The target is a nuclease A inhibitor family protein from Acidobacteriota, possibly a single domain of it.

Target sequence: MRSDEQIVEDLERATAGLFIMSESDYPFQVIRWEGLNEITPQFLREVTGQNDDAPVTVQSVAGFFGNRMAVQKLTGERDRVELKGYEALLRILNDNLDDLKVYRIGEINIPVFILGRSKTGNWLGLSTRVVET

Starting nanobody (VHH), numbered sequentially along the chain: QVQLQESGGGLVQAGGSLRLSCAASGRTSSIFAMAWFRQTPGKEREFVAAILRSGGITLYADSVKGRLTISRGNAKNTVSLQMNVLKPDDTAVYYCAADTRPIGLRYEYWGQGTQVTVSS

Here is the predicted structure of the unmutated complex.
Amino acid sequence: MRSDEQIVEDLERATAGLFIMSESDYPFQVIRWEGLNEITPQFLREVTGQNDDAPVTVQSVAGFFGNRMAVQKLTGERDRVELKGYEALLRILNDNLDDLKVYRIGEINIPVFILGRSKTGNWLGLSTRVVET
Amino acid sequence: QVQLQESGGGLVQAGGSLRLSCAASGRTSSIFAMAWFRQTPGKEREFVAAILRSGGITLYADSVKGRLTISRGNAKNTVSLQMNVLKPDDTAVYYCAADTRPIGLRYEYWGQGTQVTVSS
């Protein structure tokens, strides 16, 4: 089983040059949060600078990426490169993290966290952003 | 730029208490979180505790939960680490760290460290 450091390195490598596709495209940043017993709406609002009443929604990683991977019906070279990138990224996340979920904070210009627990109990994964009107 | 200065380290008997302090100076309004890490020779730096800007959210490593308490100090831009029921395994150099990015991945600013030695 890979260490937290190895997982972070793999995620950094897999996300280099990769964007999440929405109305505006955003890169990923690797997250490592230590000392956090559970992910709470209060914590997520604080780290994103959102209002105390900003909606926080949770979805599966399969659901979040499945919508984006539907773009594979497009035959462009860029679309195929992005799809392969998402597949590789999903493999790393699913192979190394437990309780993997996607957290969305706010509306319209939405901070997104893709997080799970490593074997050491730390929270690892990714942050990004999507624009949805 | 942010500068950090630790104080309060020293020698203490097992079971004793010690209070560390860290004062931040420079562009302190940009500080999102302050934290304590510790390191023993030959090992990687270990997260101990953090406190976010609001002061309502604190984080602790499992190894120190219930014994060590991070809090804001009386002075603005100061954090403290109250260390109780100290064990020889708590012997380390304790570093204060600060992060200025709300969704940051790592702490950017570090103090020079203060030695804590717990005798058996």
């Amino acid at each position: 089983m890979r260490s937290d450091e190895q997982i972070v390195e793999d995620l950094e490598r897999a996300t280099a040059g990769l964007f999440i596709m929405s109305e505006s495209d955003y890169p990923f940043q690797v997250i490592r949060w230590e000392g956090l017993n559970e992910i709470t709406p209060q914590f997520l609002r604080e780290v994103t600078g959102q209002n105390d009443d900003a909606p926080v929604t949770v979805q599966s990683v399969a659901g979040f990426f499945g919508n984006r991977m539907a773009v594979q019906k497009l035959t462009g070279e860029r679309d195929r490169v992005e799809l392969k990138g998402y597949e590789a990224l999903l493999r790393i996340l699913n192979d190394n993290l437990d309780d993997l979920k996607v957290y969305r904070i706010g509306e319209i210009n939405i901070p997104v966290f893709i997080l799970g627990r490593s074997k050491t109990g730390n929270w690892l994964g990714l942050s990004t952003r999507v624009v949805e009107t | 730029q942010v500068q950090l200065q630790e104080s309060g380290g020293g020698l203490v008997q097992a079971g004793g208490s010690l209070r560390l302090s860290c004062a931040a100076s420079g562009r302190t309004s940009s500080i999102f979180a302050m934290a304590w890490f510790r390191q023993t020779p030959g090992k990687e730096r270990e997260f101990v505790a953090a406190i976010l800007r609001s002061g309502g959210i604190t984080l602790y490593a499992d190894s120190v939960k219930g014994r060590l308490t991070i809090s804001r100090g009386n002075a603005k831009n100061t954090v403290s680490l109250q260390m109780n029921v100290l064990k020889p395994d708590d012997t380390a150099v304790y570093y204060c760290a600060a992060d200025t990015r709300p969704i940051g991945l790592r702490y950017e600013y570090w103090g020079q460290g203060t030695q804590v030695t717990v005798s058996s």

Nothing here was measured experimentally; all structures and binding effects are computational predictions.

The first mutant is L59D, in CDR2, and it ranks far below the starting design. The binder's Leu59 rests against target Gly35 and Leu36, whereas with aspartate no reliable binding arrangement emerges. A short, charged side chain is probably a poor partner for that nonpolar patch. The starting design remains the current lead.

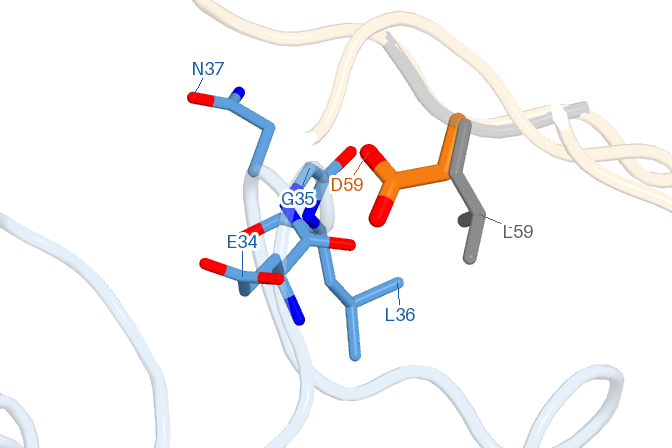
L59D overlaid on the earlier pose near target Gly35 and Leu36, with the old side chain gray, the new one orange and target residues blue. In every panel, a dashed line is a polar contact in that particular model; a bond that most other predictions lack is treated as absent in the text.

With G56K, also in CDR2, predicted affinity rises sharply. Gly56 has no consistent contact with the target, and the lysine only grazes target Gln42, which hardly explains so large a gain. This mutant becomes the current lead, and Lys56 is carried forward.

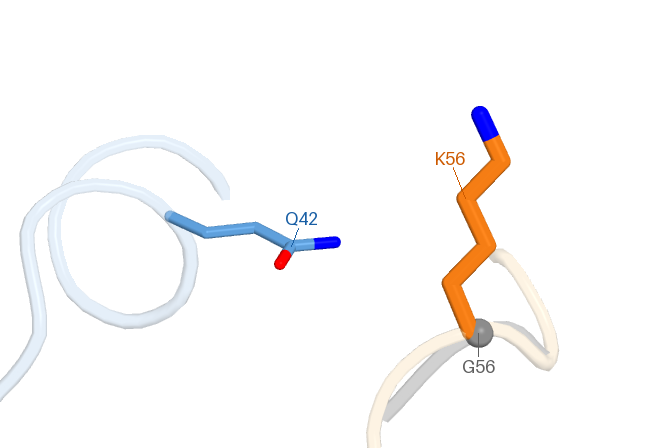
G56K beside target Gln42.

L52F, in the same loop, is computed to be strongly unfavorable. Leu52 sits against Phe43 and Glu46 on a target helix, but the phenylalanine mutant has no dependable pose. Both side chains are hydrophobic, so the likely problem is fitting a larger, rigid ring into the space leucine occupies.

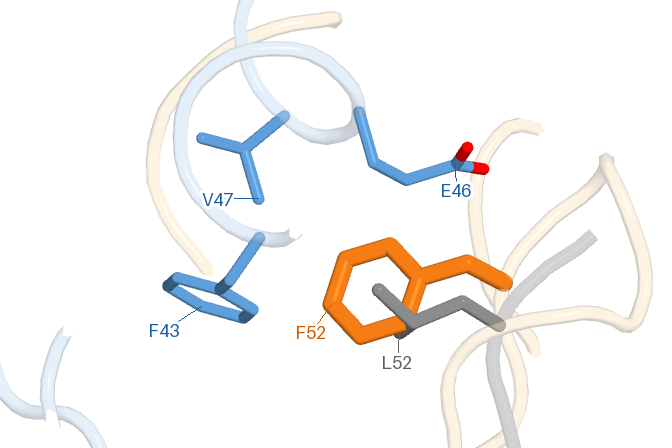
L52F with target Phe43, Glu46 and Val47.

In CDR3, I103L makes the modelled interface deteriorate badly. Like isoleucine, the leucine contacts target Phe113, and it even adds a backbone hydrogen bond to target Trp33. These contacts don't account for the loss, though moving the side chain's branch point may spoil the local fit. Ile103 stays in the current lead.

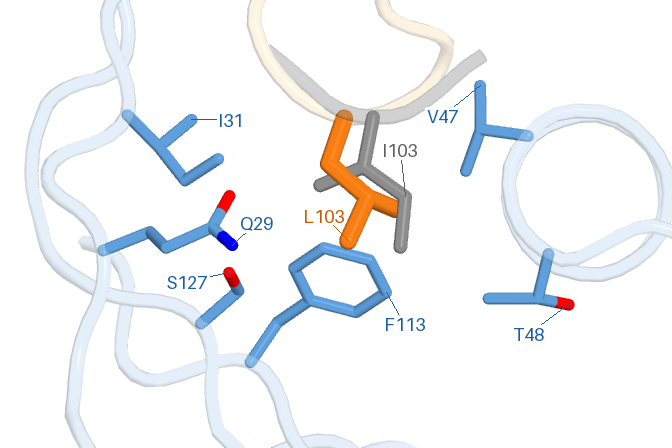
I103L among target residues including Ile31, Val47 and Phe113.

Predicted affinity falls steeply with the CDR2 swap S54D. Ser54 hydrogen-bonds to target Glu46 through both its backbone and its side chain. Aspartate loses those bonds and puts a negative charge beside the glutamate, so a hydrogen-bond donor gives way to a group that probably repels its partner.

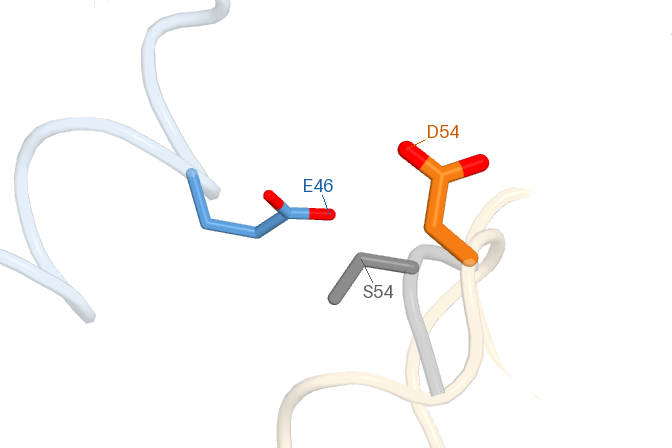
S54D next to target Glu46.

L59R, back in CDR2, ranks much lower than the current lead. Leucine's contact with target Gly35 and Leu36 is replaced by an uncertain pose. Since a positive charge fares poorly here just as a negative one does, the site seems to need nonpolar packing, whatever acidic residues lie nearby.

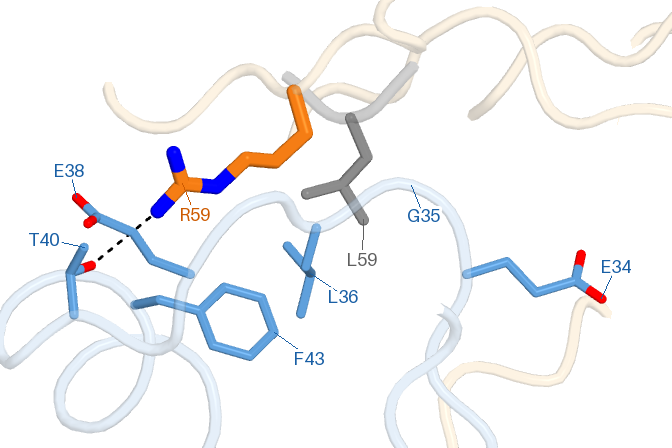
L59R with target Glu34, Gly35, Leu36, Glu38 and Phe43.

The swap L59I is also computed to be highly unfavorable. Isoleucine still touches target Gly35 and Leu36, and new contacts form between binder Phe37 and target Glu34 and between binder Ile103 and target Gln29. However, the backbone-to-backbone hydrogen bond from binder Tyr60 to target Gly35 disappears. Hydrophobicity alone isn't enough: branching close to the main chain may disturb that neighboring bond.

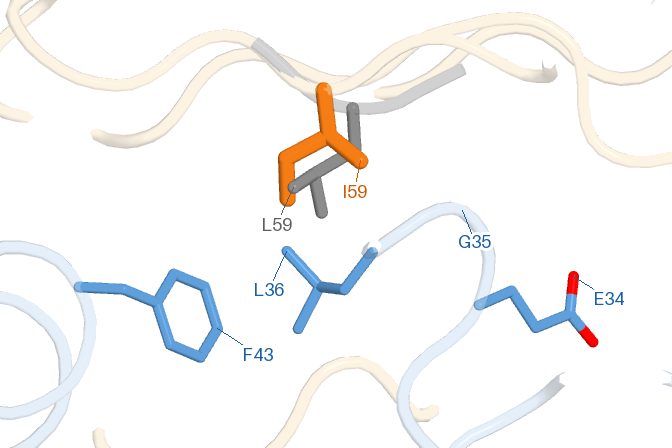
L59I near target Gly35, Leu36 and Phe43.

With L59N, predicted affinity drops a long way. Asparagine is neutral and roughly leucine-shaped, yet the nanobody no longer settles convincingly on the target. This suggests that a polar amide can't stand in for leucine's methyl groups against target Gly35 and Leu36.

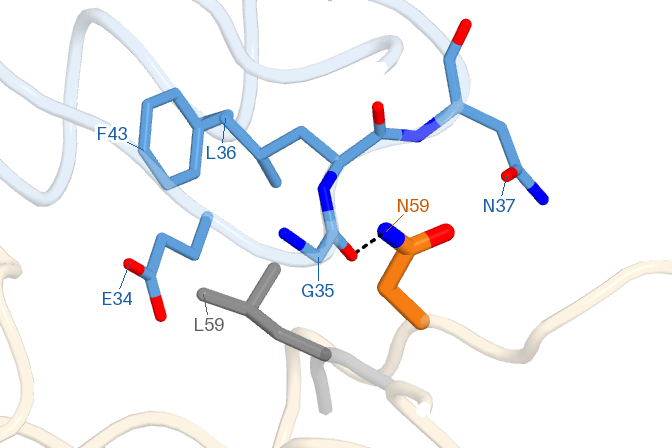
L59N near target Gly35, Leu36, Asn37 and Phe43.

The CDR2 mutant I57S ranks lower than the current lead. Ile57 lies across Gln42, Phe43 and Glu46 of the target helix. Serine trades that packing for a hydrogen bond to Glu46, while binder Ser54 loses its backbone bond to the same glutamate. The new polar contact apparently doesn't repay what is given up.

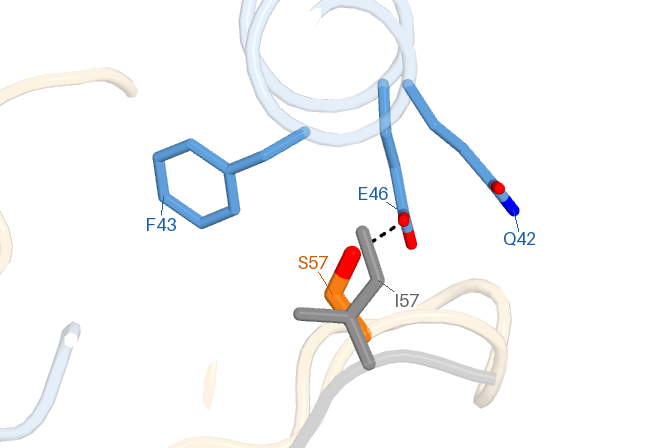
I57S with target Gln42, Phe43 and Glu46.

For L59V, the modelled interface deteriorates severely. Where leucine reaches target Gly35 and Leu36, valine yields no trustworthy pose. It is shorter than leucine and branches early like isoleucine, so both reach and shape probably matter. The current lead keeps Leu59.

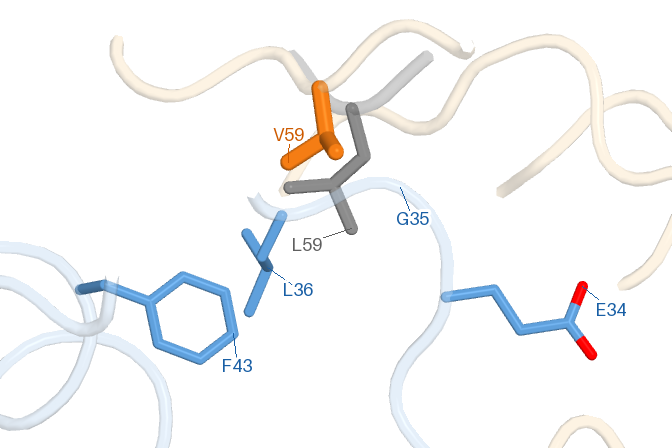
L59V alongside target Gly35, Leu36 and Phe43.

G104Q, in CDR3, is computed to be favorable. Gly104 only brushes the target strand at Ile31, Arg32 and Trp33, whereas glutamine hydrogen-bonds to target Gln29. A long, neutral polar side chain plausibly helps by reaching a partner that glycine cannot. The current lead now carries Lys56 and Gln104.

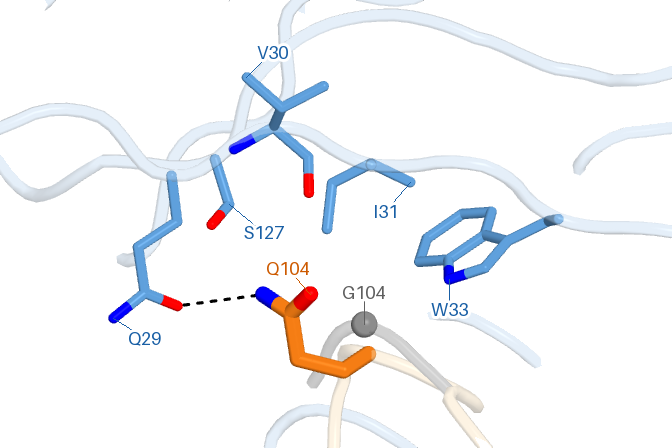
G104Q with target Gln29, Val30, Ile31, Trp33 and Ser127.

Next door, I103P raises predicted affinity. In the current lead, Ile103 already makes a backbone hydrogen bond to target Trp33 and contacts target Phe113. Proline keeps both and also nestles against target Val47. Its compact ring may fit this hydrophobic spot better than isoleucine or leucine, and may stiffen CDR3 in a useful shape. Pro103 joins the current lead.

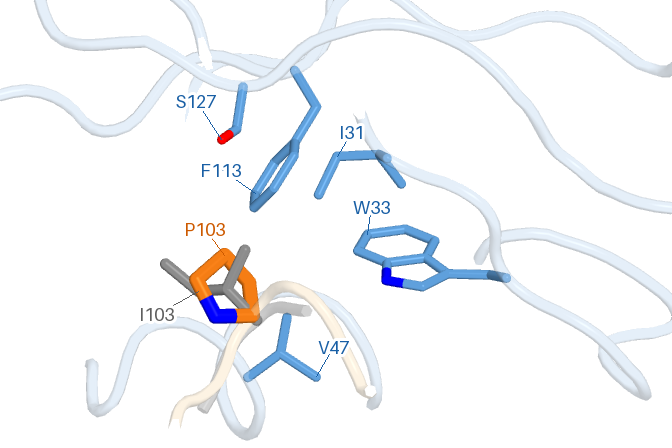
I103P among target Ile31, Trp33, Val47, Phe113 and Ser127.

Further along CDR3, R106P ranks far lower. Neither arginine nor proline makes lasting contact with the target, so the effect looks indirect. Binder Leu105 leaves target Trp33 and Phe43 for Arg32, and binder Tyr60 loses its backbone bond to target Gly35. Proline's backbone constraint probably reshapes the loop and pulls its neighbor out of place.

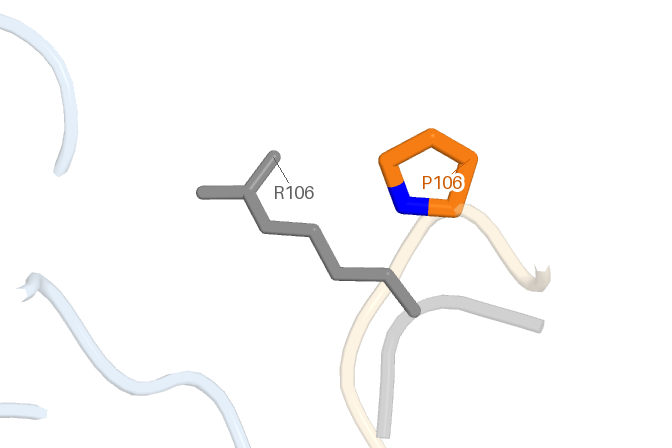
R106P with the old binder overlaid on the new pose, and no target residue near enough to be drawn.

The modelled interface deteriorates with P102E, another CDR3 swap. Pro102 only skims target Val47, and the glutamate skims Glu46 and Val47. Elsewhere, binder Tyr60 and Asp62 gain hydrogen bonds to target Asn37, and binder Pro103 meets target Ile31. But binder Phe32 and Arg53 lose their hold on target Glu46, and binder Phe47 comes away from target Glu34. An acid near Glu46, or a more flexible loop, could cause this shift.

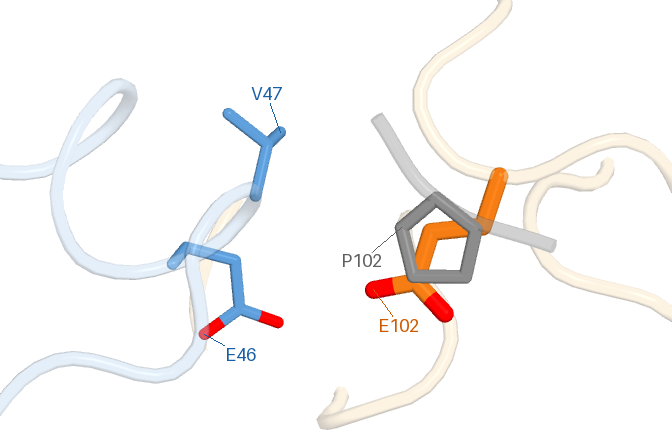
P102E beside target Glu46 and Val47.

With P103R, predicted affinity falls heavily. Arginine retains the backbone bond to target Trp33 and the contact with Phe113, but gives up Val47 and brings a positive charge close to target Arg129. Binder Arg53 also loses its backbone bond to target Glu46. Repulsion and a poorer fit are the likely causes, and Pro103 stays.

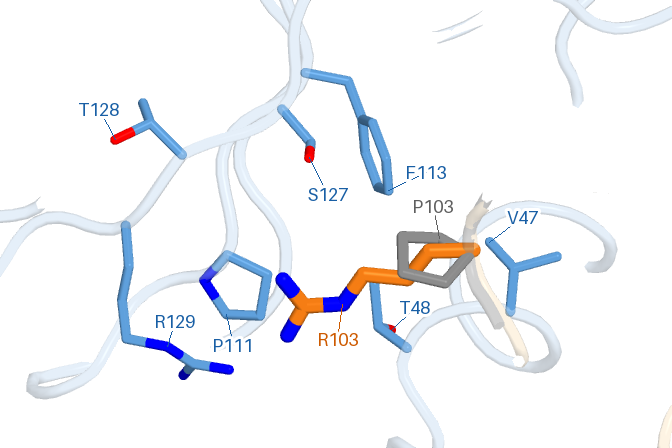
P103R with target residues including Val47, Phe113 and Arg129.

The best design overall combines G56K, I103P and G104Q. It ranks far above the start, and its interface is predicted with confidence.

Final sequence: QVQLQESGGGLVQAGGSLRLSCAASGRTSSIFAMAWFRQTPGKEREFVAAILRSGKITLYADSVKGRLTISRGNAKNTVSLQMNVLKPDDTAVYYCAADTRPPQLRYEYWGQGTQVTVSS

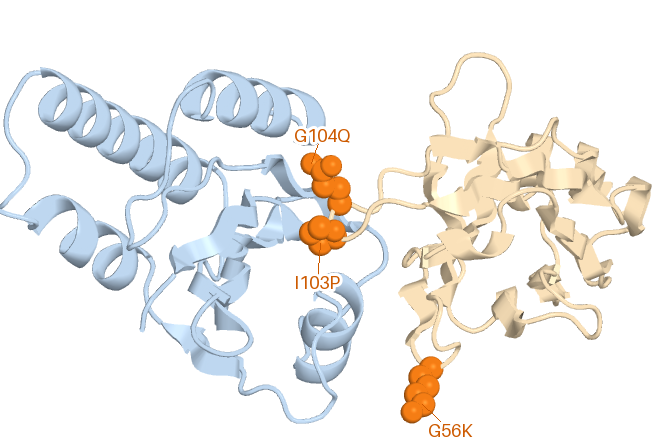
The final complex, with the target pale blue, the binder pale orange and side chains that differ from the start as orange spheres.

For this target, the predictions favor nonpolar side chains of just the right shape, backed by well-placed hydrogen bonds. The target helix bearing Phe43, Glu46 and Val47 is covered by binder Phe32, Leu52 and Ile57, while the Arg53 backbone and the small, neutral Ser54 bond to Glu46. At the target's Gly35 and Leu36, leucine is preferred at binder position 59 over every alternative tried. It is flanked by the Tyr60 backbone bond to Gly35 and by binder Phe47 against target Glu34 and Gly35.

In CDR3, the predictions favor a compact proline at 103 against target Val47 and Phe113, with a loop shape that keeps Leu105 on target Trp33 and Phe43. Lysine at 56 and glutamine at 104 are favored too, although neither is among the final model's main contacts. They disfavor acids near target Glu46, arginine at 103 near target Arg129, an aromatic ring at 52, serine at 57, leucine at 103 and proline at 106.